The target is a NUMOD4 domain-containing protein from Klebsiella oxytoca.

Target sequence: MTDEIWLEIEGFEGRYEISNFGRVRSVGRFVNMMRRNGIIGKKWKKEKILKTHTWGAPYPGIVLLSDDMKRHRKAIHQLVAKAFLPNPMGYLIVDHIDSNSHNARVDNLRWCTAGQNIEFAYQSGNRKLGKEHHFAKLPRNESGFCQKE

Starting nanobody, numbered sequentially along the chain: QVQLVETGGGLVQAGGSLRLSCAASGRTVSDLNIAWFRQAPGTEREFVALILFIGVTKYADSVKGRFVISRDNDKNMAYLQMNSLKSEDTAIYYCGASESTDISRYKRTSRYDYWGQGTQVTVSS

Here is the predicted structure of the unmutated complex.
Amino acid sequence: MTDEIWLEIEGFEGRYEISNFGRVRSVGRFVNMMRRNGIIGKKWKKEKILKTHTWGAPYPGIVLLSDDMKRHRKAIHQLVAKAFLPNPMGYLIVDHIDSNSHNARVDNLRWCTAGQNIEFAYQSGNRKLGKEHHFAKLPRNESGFCQKE
Amino acid sequence: QVQLVETGGGLVQAGGSLRLSCAASGRTVSDLNIAWFRQAPGTEREFVALILFIGVTKYADSVKGRFVISRDNDKNMAYLQMNSLKSEDTAIYYCGASESTDISRYKRTSRYDYWGQGTQVTVSS
Repeated sequence: MTDEIWLEIEGFEGRYEISNFGRVRSVGRFVNMMRRNGIIGKKWKKEKILKTHTWGAPYPGIVLLSDDMKRHRKAIHQLVAKAFLPNPMGYLIVDHIDSNSHNARVDNLRWCTAGQNIEFAYQSGNRKLGKEHHFAKLPRNESGFCQKE
Repeated sequence: QVQLVETGGGLVQAGGSLRLSCAASGRTVSDLNIAWFRQAPGTEREFVALILFIGVTKYADSVKGRFVISRDNDKNMAYLQMNSLKSEDTAIYYCGASESTDISRYKRTSRYDYWGQGTQVTVSS
């Protein structure tokens, strides 16, 4: 992976983009601005690479503002995987292949199940995950729990 | 520069399959973002599928699960496998290419600098 590529973040189109290197940028856009006299004007807000934070988690994250000004905390590796990696099985966990949770480059990420998600048998009688579940039709990797690239 | 030629179009019954091919020259397909767009009469070109040069694929919602984009670097070709075809898939299909890393708005035709001449796909009921 030699070049940085930017894609829209689902739910934040026109506001934020994610790169295959694990960087987030705000998209250049006009924003409303309250002037001293109370009149709302417009200002061009140029594109900017945003800082990430850990906030006590083992991996970097960021706060994104939706159009209704609500704050959404997002894990960087989740944003990268959702934008760049297909997920036909609907797995919920993004694994770091080199075990470095600060390395959110797309070539270091893969979709996986948590052990308890595959082991649905311990959750009240759902034993179909194996042979009858859609997961059973994907090639098993060496770990047995991750999508094959 | 980059030249693209589409082949594989034709007439097919609803429910059938076709595979479109996009032959590239001037650059290797492994260095290109390759997309398929389609255009029905009286409409603008609409996005169908994309394969980024890094191998990431994207699909329009209307074709997810039915169409598969791929490429063959040895033959310098990109492909669109179209399965479970419907009458609303009838259109001229174009392959487009971009060398740019700024492809975040990949559904817009303005993001693609090179285009083929198109191939007609007609799905009969």

Every structure and binding outcome here is a computational prediction, not a measurement.

## I54T+S104A

The binder's I54, in CDR2, rests against target I5 and F84. Its S104, in CDR3, touches target W6, L7 and E17, hydrogen bonding to E17 and, backbone to backbone, to W6. With I54T+S104A, would you predict a stronger or weaker binder?

Weaker. No reliable bound structure emerges. Threonine may be too small and polar for that hydrophobic spot, but either substitution could be responsible.

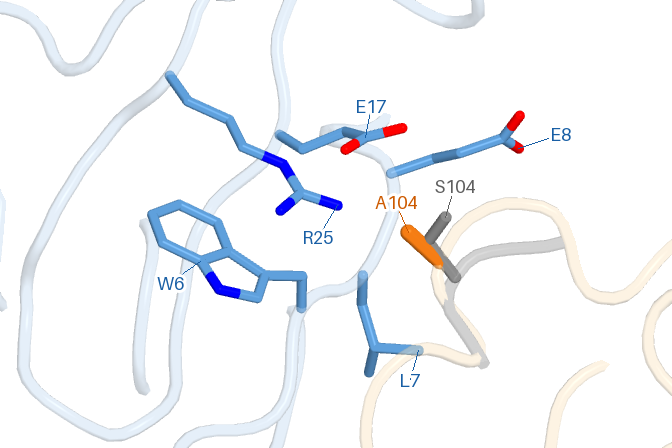
S104A beside target W6, L7 and E17, with the old side chain gray, the new one orange and target residues blue. Here and below, any dashes link polar atoms that lie close in one sampled model; the text follows the consensus of the predictions, so the two can differ.

## S104N

Is S104N alone, replacing the serine that bonds to target W6 and E17, predicted to make the association less stable?

Yes, and the binder cannot be placed with confidence. Asparagine can still hydrogen bond, but may be too large so close to the target's strand.

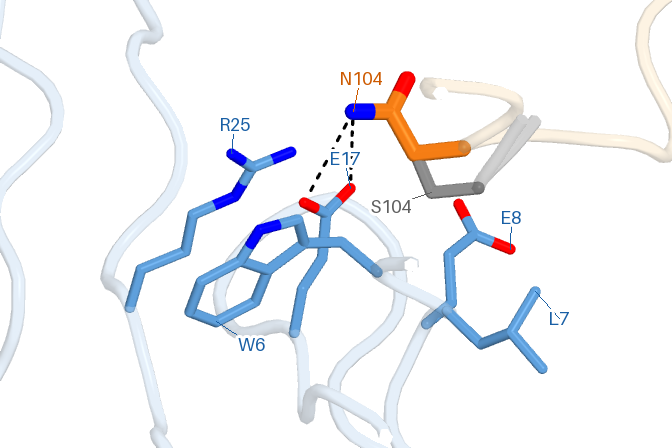
S104N with target W6, L7 and E17.

## T101Y

In CDR3, T101 lies against target D3 and I5. How does T101Y look for predicted binding?

Poor: it deteriorates, and the starting design remains the current lead. Without a trustworthy complex, we can only guess that tyrosine's long ring fits badly.

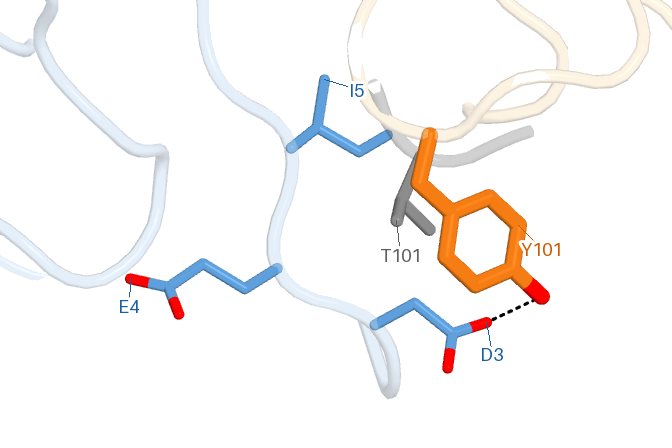
T101Y with target D3, E4 and I5.

## I103M+S104A

The binder's I103 only grazes target I5, W6 and L7, next to S104 and its hydrogen bonds. What happens to predicted affinity with I103M+S104A?

It rises sharply, making this the current lead. M103 settles against I5 and gains a backbone hydrogen bond to W6. A104 keeps its own bond to W6 and touches L7, E8 and E17. Flexible, unbranched methionine may help the loop lie along the strand, though neither substitution is isolated. The gain comes despite losing the hydrogen bond to E17 and binder T101's contact with D3, and despite binder D102 nearing the similarly charged E17.

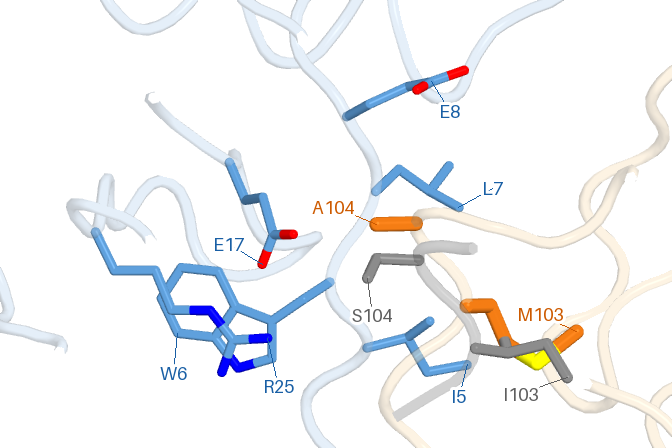
I103M+S104A with target I5, W6, L7, E8 and E17.

## F53L

In CDR2, F53 leans on target D3 and I5. Is F53L expected to increase affinity?

Yes, an increase is expected, and this variant becomes the current lead. Leucine touches the same residues, so the contacts alone don't explain it. A smaller aliphatic side chain may simply fit more comfortably than a ring.

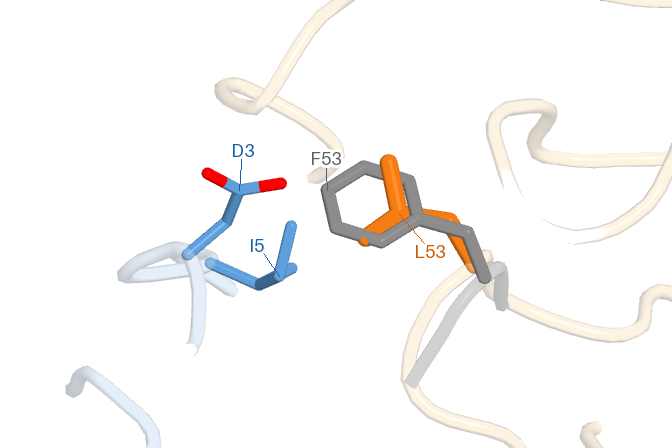
F53L with target D3 and I5.

## L32I

The binder's L32, in CDR1, has no lasting contact with the target. Would you predict a stronger or weaker binder from L32I?

Neither; it is comparable to before, and the current lead stays. Isoleucine makes no lasting contact either, as might be expected of a conservative swap outside the interface.

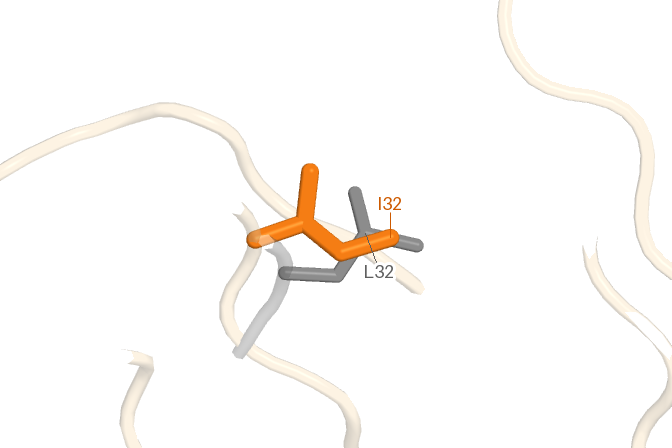
L32I, with no target residue near enough to draw.

## K58H

K58, in CDR2, hydrogen bonds to the backbone of A83 in a target helix. Does K58H make the modelled association less stable?

Yes, so lysine stays. Histidine retains that bond, leaving the reason uncertain. Lysine's reach and positive charge may suit a backbone carbonyl better.

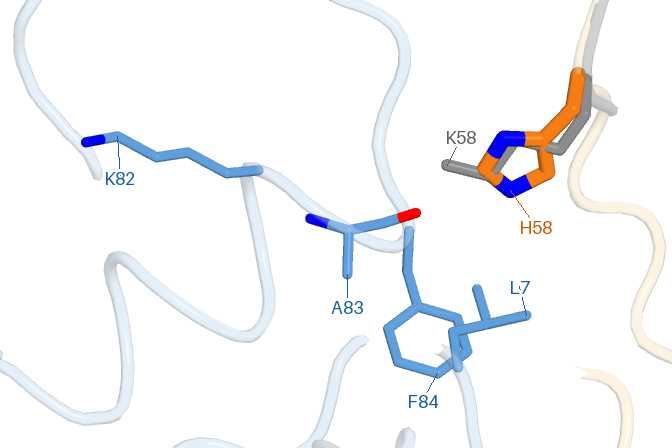
K58H with target K82, A83 and F84.

## A104P+R111A

The binder's A104 bonds to target W6 through its backbone and touches L7, E8 and E17, while R111 makes no consistent contact. How does A104P+R111A look for predicted binding?

Very poor. P104 still touches L7 and E17, but the W6 bond disappears, as does binder M103's contact with I5. Moving D102 away from E17 doesn't compensate. Proline has no backbone NH to donate, making it the likely cause, although R111A may contribute.

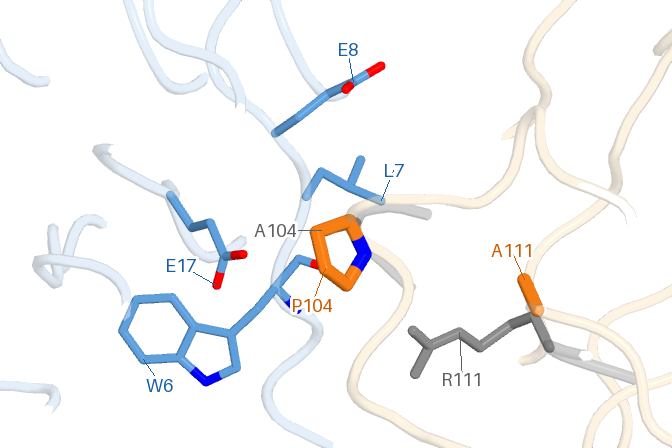
A104P+R111A with target W6, L7, E8 and E17.

## I54L+D102A+Y106F

In the current lead, I54 touches target I5, N20 and F84, D102 forms a salt bridge with target R25 while sitting near E17, and Y106 meets target L7. What happens to predicted affinity with I54L+D102A+Y106F?

It falls steeply, and no dependable binding arrangement is found. Alanine cannot form the salt bridge, a plausible cost, but reshaping position 54 or removing the tyrosine hydroxyl could also matter.

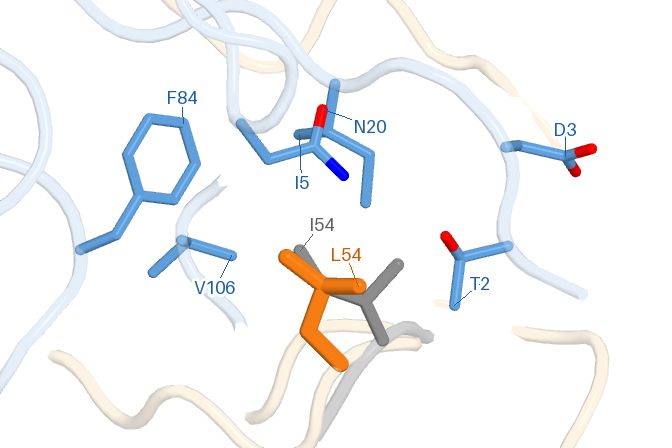
I54L with target I5, N20 and F84.

## L52F+T57D+T101I

The binder's L52 sits against target I5 and L7, and T57 makes no regular contact. T101 now touches target E4 and I5 and shares a backbone hydrogen bond with W6. Is L52F+T57D+T101I expected to increase affinity?

No; a large decrease is expected, with no convincing complex to inspect. Phenylalanine might crowd the hydrophobic patch, but the three effects cannot be separated.

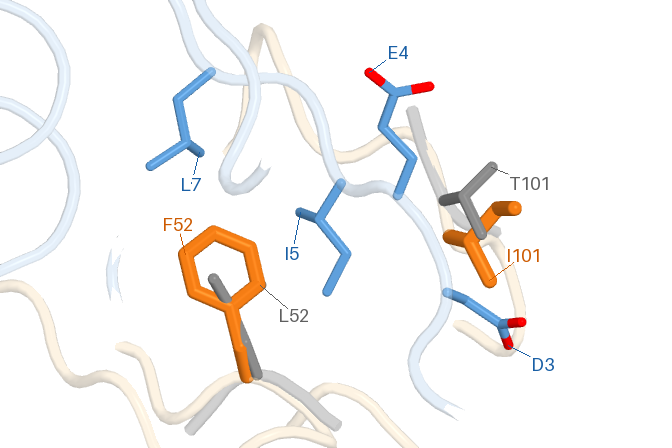
L52F and T101I with target D3, E4, I5 and L7.

## Y106W

In CDR3, Y106 rests on target L7. With Y106W, would you predict a stronger or weaker binder?

Weaker, even though tryptophan reaches E8 as well as L7. The contacts give no clear reason, and touching more of the target need not mean fitting it better.

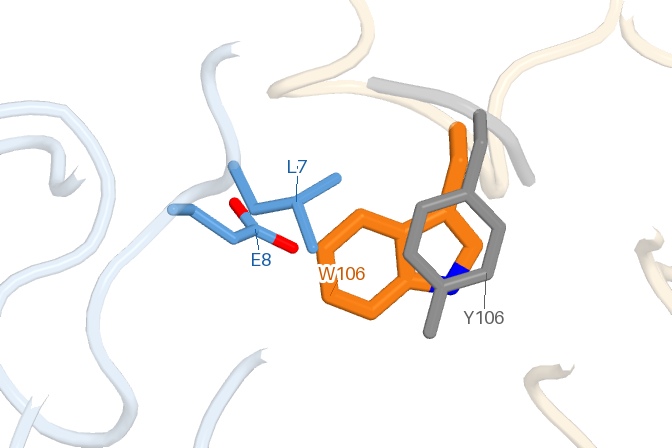
Y106W with target L7 and E8.

## L53Y+K58M

The binder's L53 touches target D3 and I5, and K58 bonds to the backbone of A83. Is L53Y+K58M predicted to make the association less stable?

Yes, much less. Y53 adds hydrogen bonds to D3, and binder R105 gains a salt bridge with E17. However, M58 touches L7 instead of bonding to A83, and binder L52 loses I5. The new polar contacts apparently cannot offset the disruption around CDR2, whichever substitution drives it.

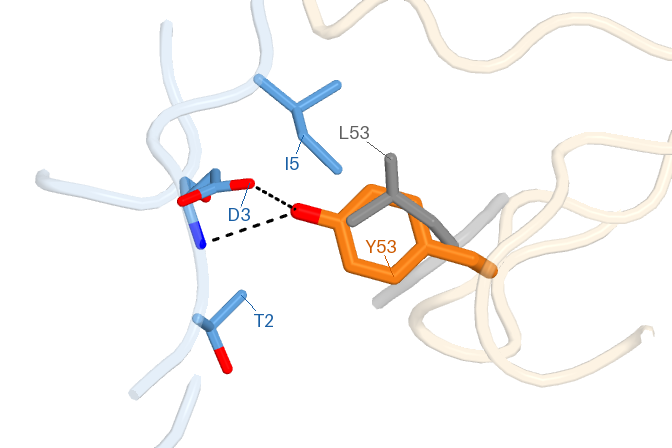
L53Y with target T2, D3 and I5.

## V56A+T101H+R105G

The binder's V56 touches target F84, T101 meets E4 and I5 while bonding to W6, and R105 has no stable partner. How does V56A+T101H+R105G look for predicted binding?

Promising: it improves, and this becomes the current lead. A56 still touches F84, which binder L52 now reaches too. H101 contacts D3 and I5 and keeps the W6 backbone bond, while G105 just brushes E8. Trimming position 56 may make room for L52, and histidine may suit the acidic D3, but the credit cannot be divided.

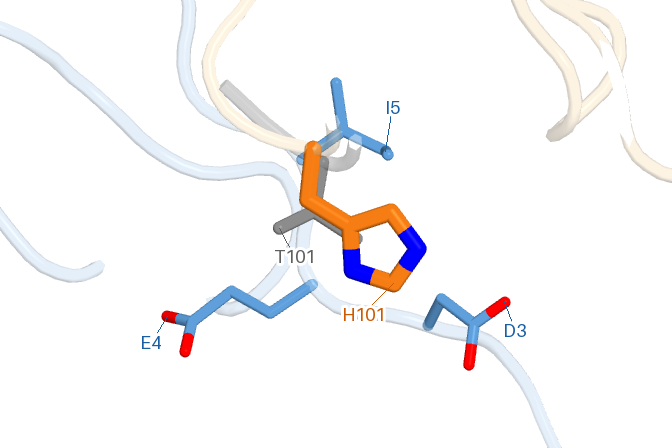
T101H with target D3, E4 and I5.

## L53W+H101T+G105R

L53 and H101 both touch target D3 and I5, H101 also bonds to W6, and G105 skims E8. What happens to predicted affinity with L53W+H101T+G105R?

It drops a long way. W53 keeps both neighbors, T101 retains only the backbone bond, and R105 finds no lasting partner. Tryptophan's bulk is a suspect, consistent with the other rings at 53, but the two reversions could also be costly.

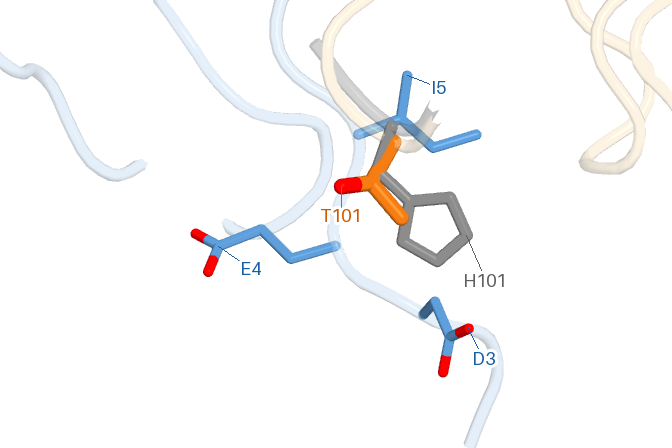
H101T with target D3, E4 and I5.

## L52M+A56G+Y106F

The binder's L52 spans target I5, L7 and F84, with A56 against F84 and Y106 against L7. Is L52M+A56G+Y106F expected to increase affinity?

No; a decrease is expected. M52 keeps L7 and F84 but loses I5, G56 no longer holds onto the target, and F106 still touches L7. Thinner hydrophobic packing is a likely reason, though no substitution is isolated.

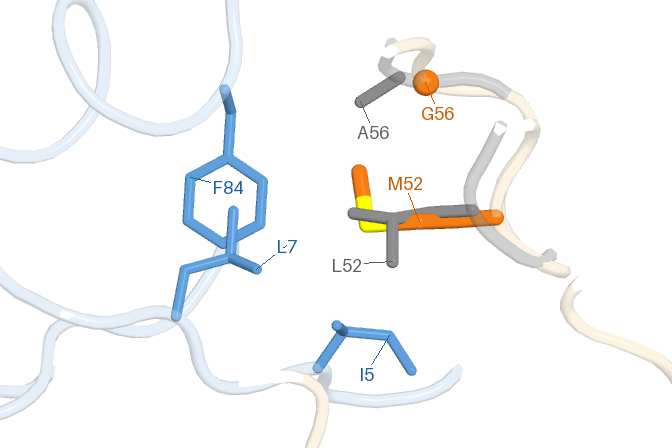
L52M and A56G with target I5, L7 and F84.

## What this target wants

The best design carries F53L, V56A, T101H, I103M, S104A and R105G. Its modelled interface is confident, and its predicted binding is far better than the starting nanobody's.

Final sequence: QVQLVETGGGLVQAGGSLRLSCAASGRTVSDLNIAWFRQAPGTEREFVALILLIGATKYADSVKGRFVISRDNDKNMAYLQMNSLKSEDTAIYYCGASESHDMAGYKRTSRYDYWGQGTQVTVSS

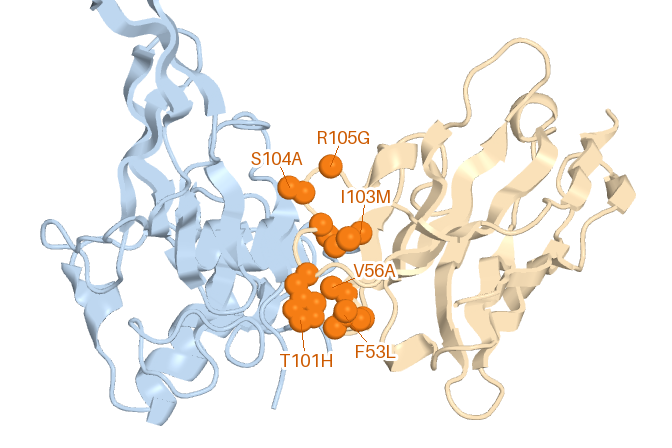
The final complex, with the target pale blue, the binder pale orange and side chains that differ from the start as orange spheres.

The predictions favor a CDR3 that lies along the target's I5–E8 strand, with binder H101, M103 and A104 all making backbone hydrogen bonds to W6. They favor a small side chain and a free backbone NH at 104, flexible methionine at 103, and tyrosine at 106 against L7. An acid at 102 pairs with target R25, though its value is never tested alone.

In CDR2, they favor modest aliphatic side chains, L52, L53, I54 and A56, covering target I5, L7 and F84, with K58 reaching the backbone of A83.

The predictions argue against aromatic rings at 53, histidine at 58, tyrosine at 101, asparagine at 104 and tryptophan at 106. Proline at 104 and replacements for L52 or I54 also look risky, although that evidence comes only from combined substitutions.